The target is Darcynin 1, from the Terrabacteria group.

Target sequence: MSSPPPPPPVEPAPALTVLLLYTVTPAWLSLSREERRQVEQATLRPLLSRWAPGVRARLYDAEAFTARCSDFAVLEASDLLQFSFFYEALRDTALFTVPYLVVNDLIVGLENGFRHYERQDGLE

Starting nanobody (VHH), numbered sequentially along the chain: QVQLVETGGGLVQPGGSLRLSCTASGFISNNQLLTWYRQAPGKQRELVAVILAGFNLSNYTDSVRGRFTISRDNTKNMVYLQMNSLKPEDTAVYYCNVLGSNSWGQGTQVTVSS

Modelled complex:
Amino acid sequence: MSSPPPPPPVEPAPALTVLLLYTVTPAWLSLSREERRQVEQATLRPLLSRWAPGVRARLYDAEAFTARCSDFAVLEASDLLQFSFFYEALRDTALFTVPYLVVNDLIVGLENGFRHYERQDGLE
Amino acid sequence: QVQLVETGGGLVQPGGSLRLSCTASGFISNNQLLTWYRQAPGKQRELVAVILAGFNLSNYTDSVRGRFTISRDNTKNMVYLQMNSLKPEDTAVYYCNVLGSNSWGQGTQVTVSS
Repeated sequence: MSSPPPPPPVEPAPALTVLLLYTVTPAWLSLSREERRQVEQATLRPLLSRWAPGVRARLYDAEAFTARCSDFAVLEASDLLQFSFFYEALRDTALFTVPYLVVNDLIVGLENGFRHYERQDGLE
Repeated sequence: QVQLVETGGGLVQPGGSLRLSCTASGFISNNQLLTWYRQAPGKQRELVAVILAGFNLSNYTDSVRGRFTISRDNTKNMVYLQMNSLKPEDTAVYYCNVLGSNSWGQGTQVTVSS
């Protein structure tokens, strides 16, 4: 019996790093520390837990260093789809619907993406 | 802000094919995620396919994997969704977008019925 044909050429989804630059709103700034903690516990924490370990986040306060944003997040995601589901769910939370933050930029990168581009040069 | 307009929907029999087009009216950087969503009657809008612009790197939800193909033509600022082996459950309004955008087009209706 012959072996089954190989699956279609589907590459494993490469891991990505996403920089989410955002600015907290006056609604956020009017909250007490305890209220801010409660918002985080109701929004970001459950989502990170649900998508762990496929999506991880580190948050940075940037207001003292730049005018582009008040904060940014560095998100590591295992693939495009995992990040997309996470981000859609995040957009449905109070962080975006009140809103408590406004996105200044969303930058998606592939580690060593330059090498991927070089292999695909001339296909554009 | 990039504006996106969907076209190419229509009525097709089960097993048939359609190609949806999405025209962008602005710059799309190679670092953005381009998406197709669909919304069936009475259901929430759901992600179907995603592509990282400029790298021709894509992924799909399980319900469409192997049947649908997302692609991009940077020279025409177009995003496509090739839909093959269509099923009645693929009936929906289809939308394209840049991930994270709050701006939605009118969508294009796809109806799969005998």

All structures and binding effects described here are computed predictions, not laboratory measurements.

Trial 1. What does L33M + G54S + G100A do to the starting design?

Result: The combination is predicted to be neutral, so the starting sequence remains the working design. In CDR1, methionine at 33 keeps leucine's contacts with target L80 and F83 but not with target V108, and binder L52 loses target L110. In CDR3, A100 rests against target Y87 and R91, which glycine only grazes, and its backbone hydrogen-bonds to that arginine. Position 54 makes no lasting contact either way. The gains and losses may simply cancel.

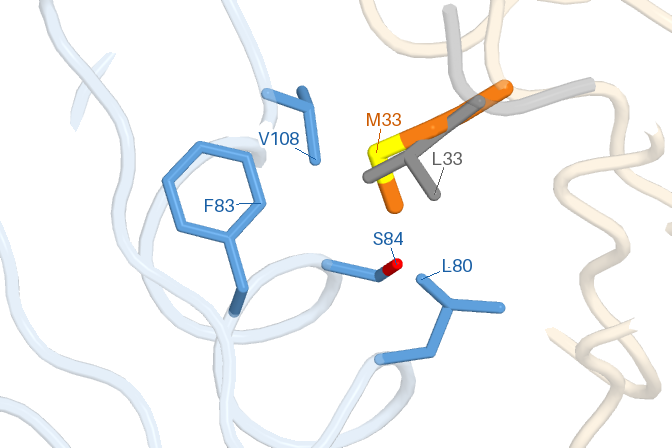
L33M beside target L80, F83 and V108, with the old side chain gray, the new one orange and target residues blue. The close-ups each come from a single predicted structure, whose polar contacts are dashed; the description keeps to bonds found in a majority of the models.

Trial 2. How does the binder respond to L99M + G100M in CDR3?

Result: It is predicted to bind better, and this becomes the working design. Binder M99 still lies against target F83, S84 and Y87, though no longer E88. Binder M100 reaches a target strand at V103, D105 and L106. Elsewhere, binder Q32 gains a hydrogen bond to the backbone of target L106, and binder Y37 replaces N102 as a hydrogen-bond partner of target R91. A long, flexible, nonpolar side chain plausibly covers surface that glycine leaves bare, although this trial does not separate the two mutations.

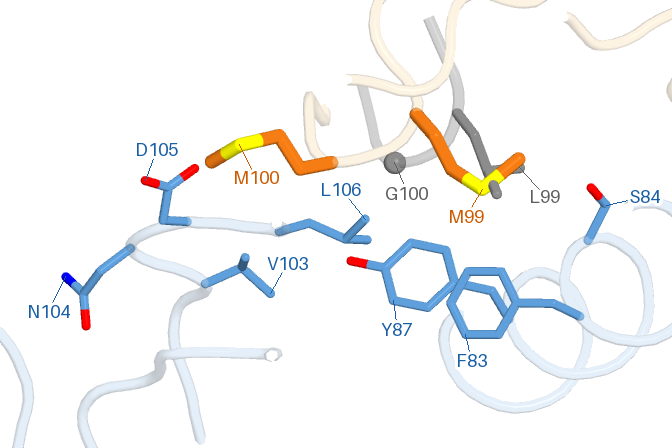
L99M + G100M with target F83, Y87, V103, D105 and L106.

Trial 3. What follows from F55Y + L57K + S58G in CDR2?

Result: These mutations are predicted to be deleterious and are dropped. Binder Y55 stays on target L110 and adds a hydrogen bond to target Q120. Lysine at 57 also lies against Q120, giving up leucine's contact with target P14, while position 58 loses its faint touch on target L80. The new polar contacts may be poor compensation for nonpolar packing, and glycine could loosen the loop.

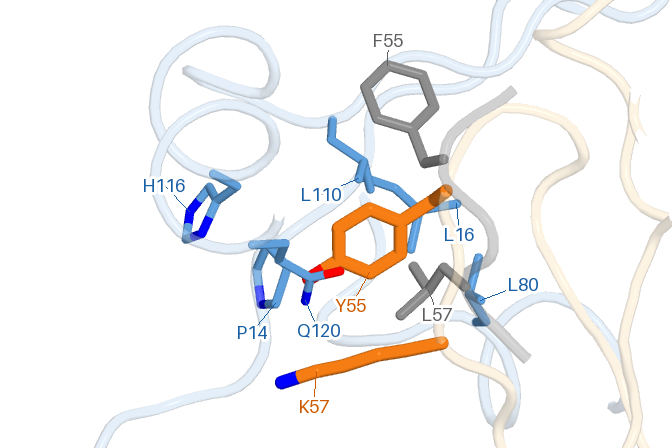
F55Y + L57K with target P14, L80, L110 and Q120.

Trial 4. How do the aromatic side chains of N59Y + M100F fare?

Result: The variant is predicted to bind much worse, and the working design stands. Beforehand, binder N59 sits against target L81, and binder M100 against target V103, D105 and L106. Afterwards, the binder cannot be placed reliably on the target, so there are no new contacts to read. One or both rigid rings may be too bulky.

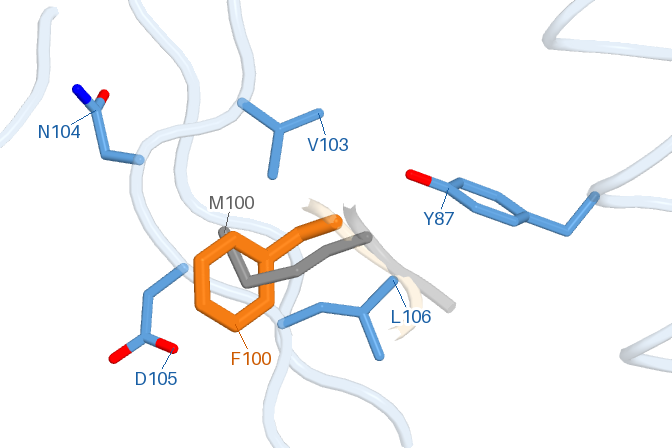
M100F with target Y87, V103, D105 and L106.

Trial 5. What is the effect of L52D + F55M + S101L?

Result: This set is predicted to be deleterious and is not kept. Leucine at 52 packs against target V108 and L110, whereas aspartate only brushes target L80 and V108. Binder M55 spreads over target V108, G109 and L110, and binder L101 finds no stable partner. In CDR1, N31 and Q32 lose their hydrogen bonds to the target backbone, and L33 trades target L80 for L106. A charge beside this nonpolar patch may be costly, as may the lost bonds.

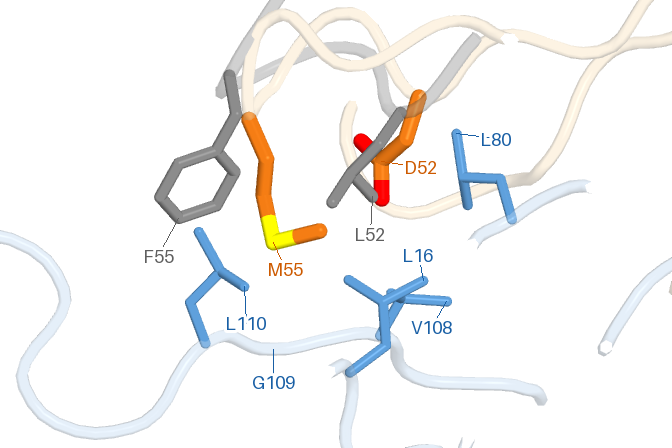
L52D + F55M with target L80, V108, G109 and L110.

Trial 6. What happens with N59Y + M99Y?

Result: The pair is predicted to be strongly deleterious and is discarded. In the working design, N59 meets target L81, and M99 fits against target F83, S84 and Y87. No trustworthy arrangement emerges with the tyrosines, so crowding against this helical surface is only a possible cause.

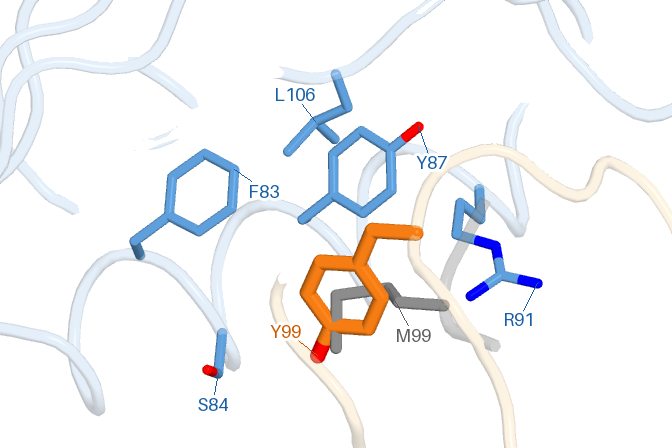
M99Y with target F83, S84, Y87 and R91.

Trial 7. Does S58N + N59P change predicted binding?

Result: Yes, the binder is predicted to bind far worse, and neither mutation stays. Binder S58 only skims target L80, while N59 contacts target L81; where their replacements sit is uncertain because the modelled complex is unreliable. Proline restricts the backbone and removes its amide hydrogen, which could distort this end of CDR2.

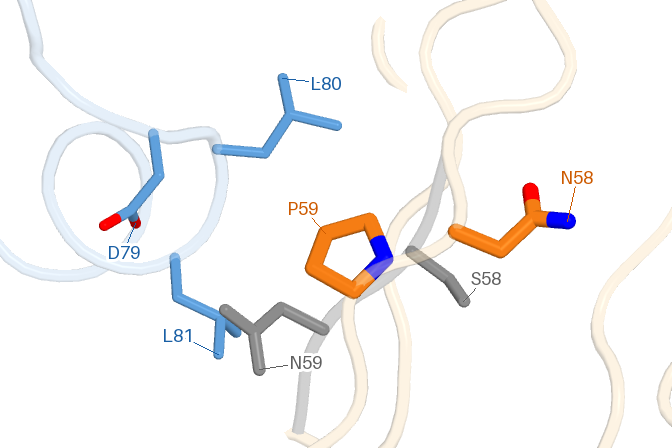
S58N + N59P with target D79, L80 and L81.

Trial 8. How does V50T + L52F compare with the working design?

Result: It is predicted to bind much worse and is set aside. Binder V50 normally rests on target L80, and L52 on target V108 and L110, but the variant has no dependable binding position. Threonine is about valine's size yet brings a hydroxyl to a nonpolar contact, and phenylalanine needs more room than leucine. Either could be responsible.

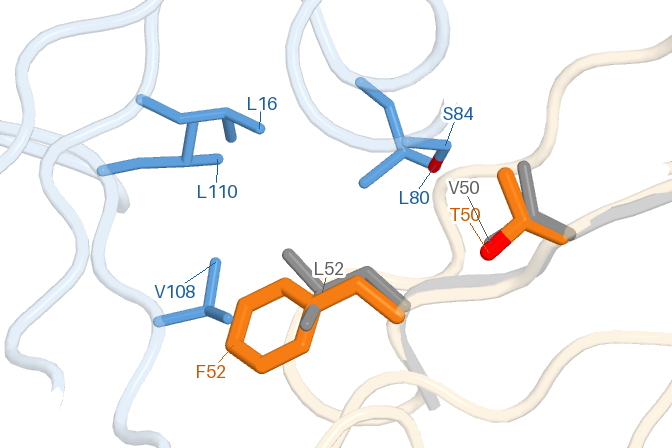
V50T + L52F with target L80, V108 and L110.

Trial 9. What does S101H + N102M do in CDR3?

Result: The pair is predicted to be beneficial and joins the working design. The old serine and asparagine make only glancing contact with target R91. Now the backbone of H101 hydrogen-bonds to it, and M102 packs against it. Arginine has a nonpolar stem below its charged tip, which may suit methionine. Since the hydrogen bond uses the backbone, it says little about a need for histidine itself.

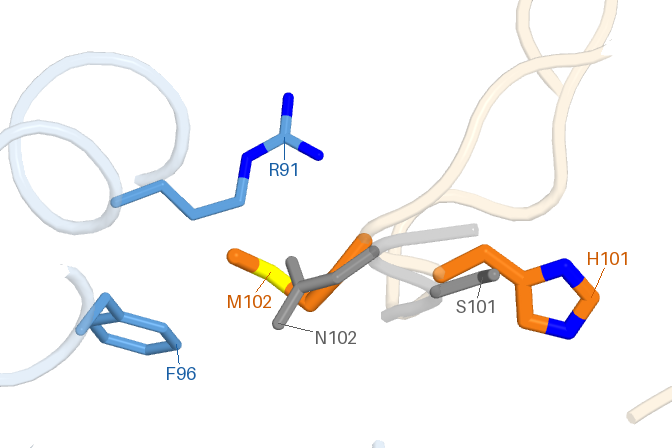
S101H + N102M with target R91 and F96.

Trial 10. Where does V50Q + G54Y lead?

Result: These mutations are predicted to be strongly deleterious, leaving the working design unchanged. Binder V50 contacts target L80, while G54 has no regular partner, and the mutated complex is too uncertain to interpret. As in trial 8, a polar side chain at 50 may suit that leucine poorly, though replacing a loop glycine with tyrosine could also matter.

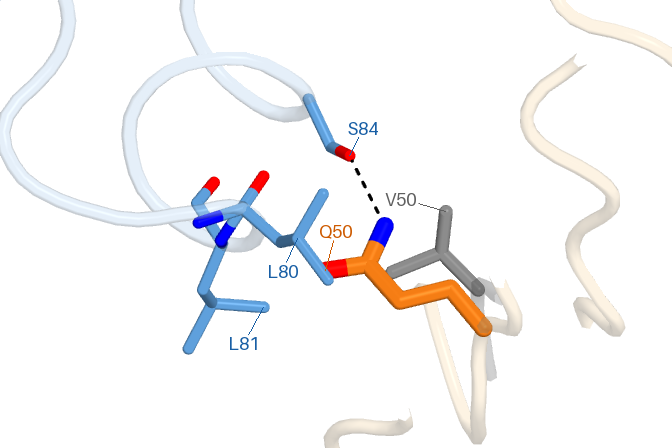
V50Q with target L80, L81 and S84.

Trial 11. What comes of S58Y + H101E?

Result: The variant is predicted to bind far worse and is dropped. Tyrosine at 58 grazes target L80 just as serine does, and glutamate at 101 keeps the backbone hydrogen bond to target R91. The contacts do not explain the decline.

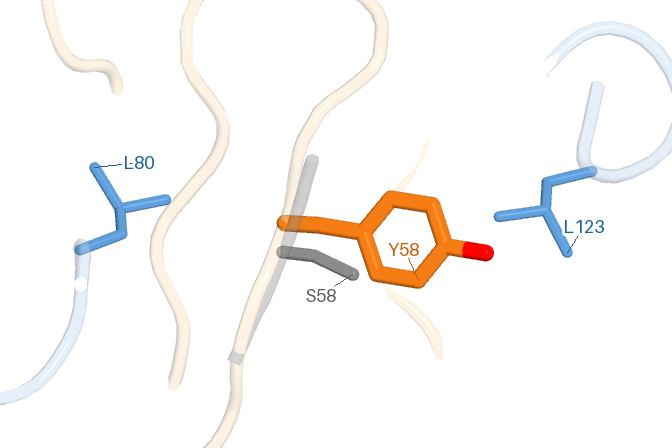
S58Y with target L80 and L123.

Trial 12. How does the binder fare with G54S + M100G + M102N?

Result: It is predicted to bind worse, so both methionines stay. Glycine at 100 replaces packing against target V103, D105 and L106 with faint contacts, and asparagine at 102 hardly reaches target R91. Binder L33, L52 and L57 also lose target L80, L110 and P14, respectively. Binder S54 makes no lasting contact and also appears in the neutral trial 1, so removing the methionines is the likelier cause.

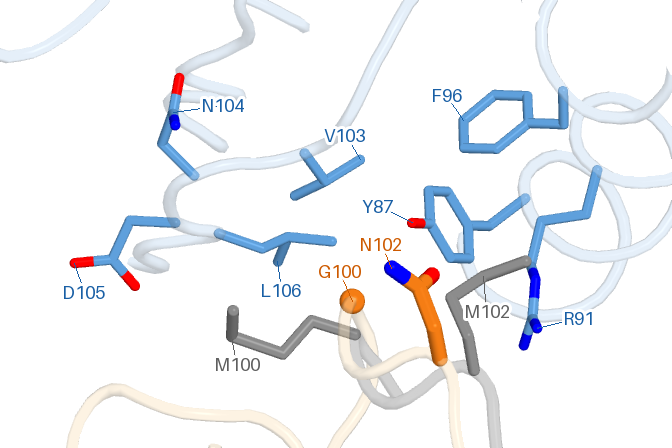
M100G + M102N with target R91, V103, D105 and L106.

Trial 13. What is predicted for I51V + N59Y + H101Y?

Result: The set is predicted to be strongly deleterious and is not adopted. Binder Y59 touches target A13 and L80 as well as L81, but framework T61 loses target F85. Position 51 gives up a marginal contact with target L80, and Y101 retains the backbone bond to target R91. All three variants carrying N59Y do very poorly, which casts suspicion on that tyrosine despite its wider reach, although it is never tested alone.

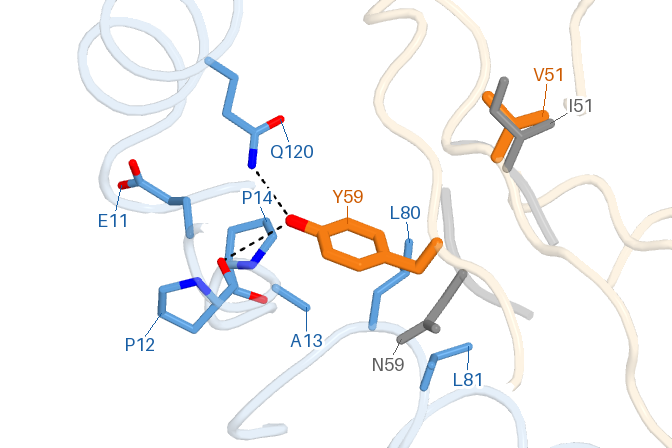
I51V + N59Y with target A13, L80 and L81.

Trial 14. Does G54A + M99L make a difference?

Result: This variant is predicted to bind worse, and the working design holds. Leucine at 99 keeps methionine's contacts with target S84 and Y87 and adds target F83, which M99 no longer contacts in the working design. Position 54 stays clear of the target, while binder L52 shifts from target L110 to L80. These small changes offer no clear explanation.

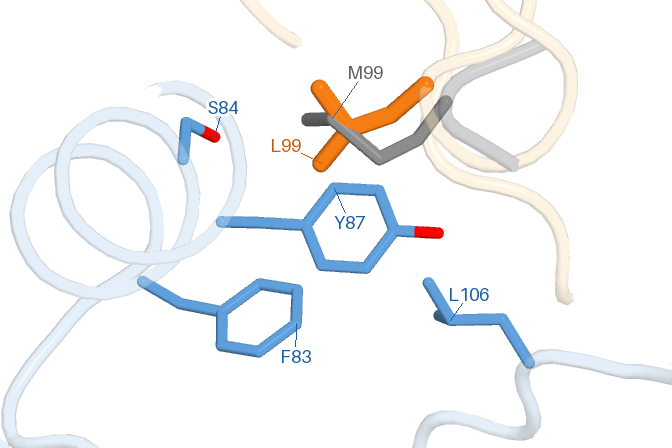
M99L with target F83, S84 and Y87.

Trial 15. What happens when CDR2 receives V50N + L57I?

Result: The pair is predicted to be strongly deleterious and is rejected. Before the change, binder V50 meets target L80 and binder L57 meets target P14 and L110; after it, the binder has no reliable placement. Threonine, glutamine and asparagine at 50 all accompany this outcome, suggesting a need for a nonpolar side chain, though each comes with another mutation.

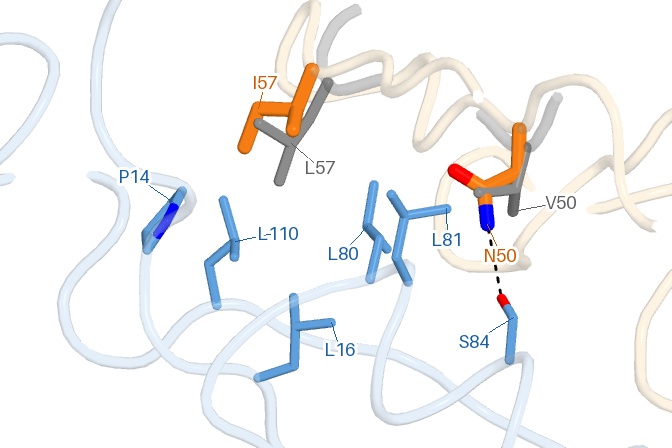
V50N + L57I with target P14, L80 and L110.

Trial 16. How does N31S + F55I affect the design?

Result: The mutations are predicted to be neutral and are not carried forward. Serine at 31 keeps asparagine's contact with target I107 and adds a hydrogen bond between its backbone and that of target V108. Isoleucine at 55 lies against target L110 as phenylalanine does, so this contact may not need an aromatic ring.

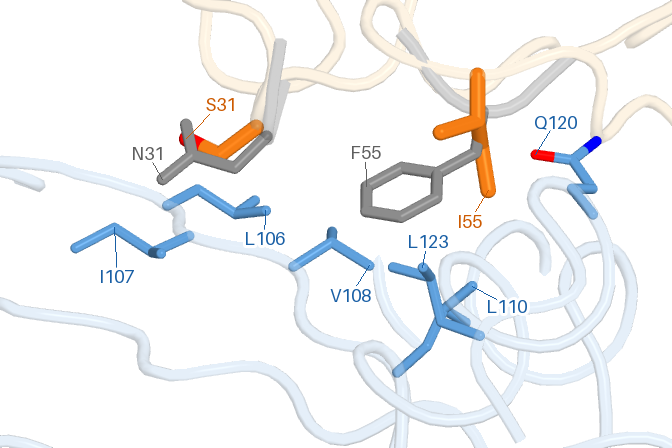
N31S + F55I with target I107, V108 and L110.

Trial 17. What do the polar replacements F55N + M99D do?

Result: They are predicted to be deleterious, and the working design is retained. Binder N55 scarcely reaches target L110, which binder L52 also loses. Aspartate at 99 exchanges packing against target S84 and Y87 for light contact with target Y87, R91 and L106. Binder M100 moves onto the vacated pair, leaving target V103 and D105. Short polar side chains seem to cover these surfaces poorly, and the aspartate forms no salt bridge with the nearby arginine.

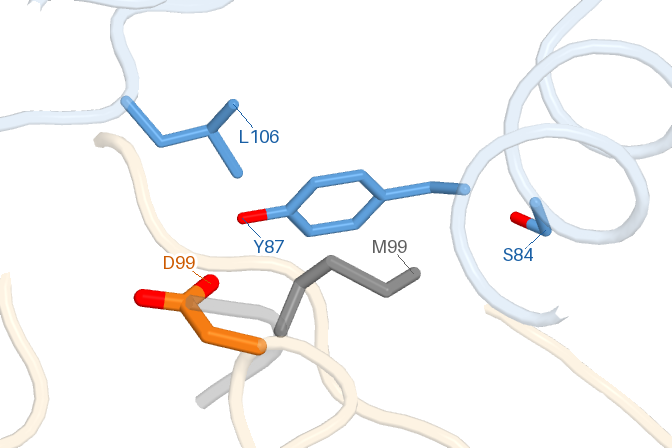
M99D with target S84, Y87 and L106.

Trial 18. What is the outcome of L34M + G54A + N56G?

Result: The variant is predicted to bind about as well as the working design, which stays in place. None of the original residues has a lasting target contact, nor does M34. Binder A54 and G56 just brush target Y117, and binder L52 loses target L110. The mutated positions probably contribute little direct contact.

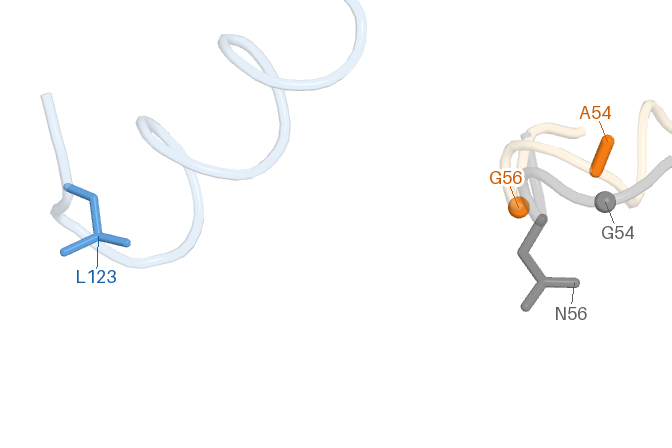
G54A + N56G with target L123.

Trial 19. How does the binder respond to N30S + L52N + N56G?

Result: It is predicted to bind better and becomes the working design. Asparagine at 52 gives up leucine's packing against target V108 and L110, only skimming target L80 and V108, and positions 30 and 56 have no stable contact before or after. The gains appear in CDR1: N31 packs against target V108 and hydrogen-bonds to its backbone, while L33 adds target L106. The mutations may let CDR1 settle against the strand. Aspartate at 52 makes similarly faint contacts in trial 5, where CDR1 loses hydrogen bonds, so charge may matter, but the accompanying mutations differ.

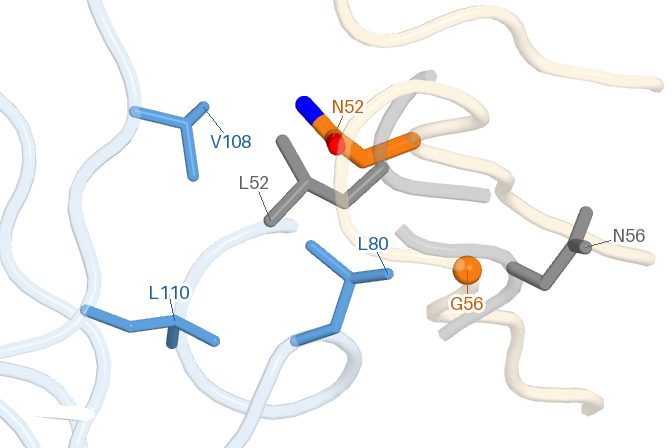
L52N + N56G with target L80, V108 and L110.

The best design overall is that of trial 19, which is predicted to bind far better than the start. It carries N30S + L52N + N56G + L99M + G100M + S101H + N102M, accumulated in trials 2, 9 and 19, and its interface is modelled with confidence.

Final sequence: QVQLVETGGGLVQPGGSLRLSCTASGFISSNQLLTWYRQAPGKQRELVAVINAGFGLSNYTDSVRGRFTISRDNTKNMVYLQMNSLKPEDTAVYYCNVMMHMSWGQGTQVTVSS

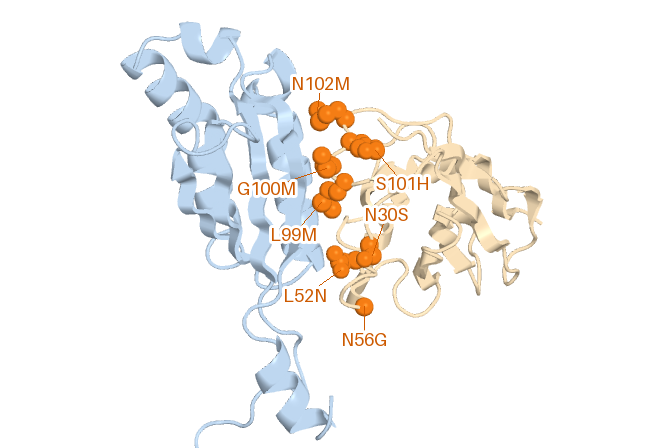
The whole final complex, with the target pale blue, the binder pale orange and side chains that differ from the start as orange spheres.

Against this target, the predictions favor broad nonpolar coverage edged with hydrogen bonds. In CDR3 they favor long, flexible side chains: M99 on target F83, S84 and Y87, M100 on target V103, D105 and L106, and M102 on target R91 and F96. Target R91 also hydrogen-bonds to binder Y37 and the backbone of M99. In CDR1, the polar N31 and Q32 bond to the backbone of target V108 and L106, while nonpolar L33 bridges the target's helix and strand. Around these, the favored design has a small nonpolar V50 on target L80, hydrophobic F55 and L57 on target L110, a compact N59 on target L81, and framework L47 and T61 on target F85. Position 52 can hold an uncharged asparagine with little packing of its own.

The predictions disfavor polar residues at binder position 50, tyrosine or proline at 59, aspartate or phenylalanine at 52, aromatic rings at 99 or 100, aspartate at 99, and removal of the CDR3 methionines. Because every trial combines mutations, each of these preferences is an inference from grouped changes.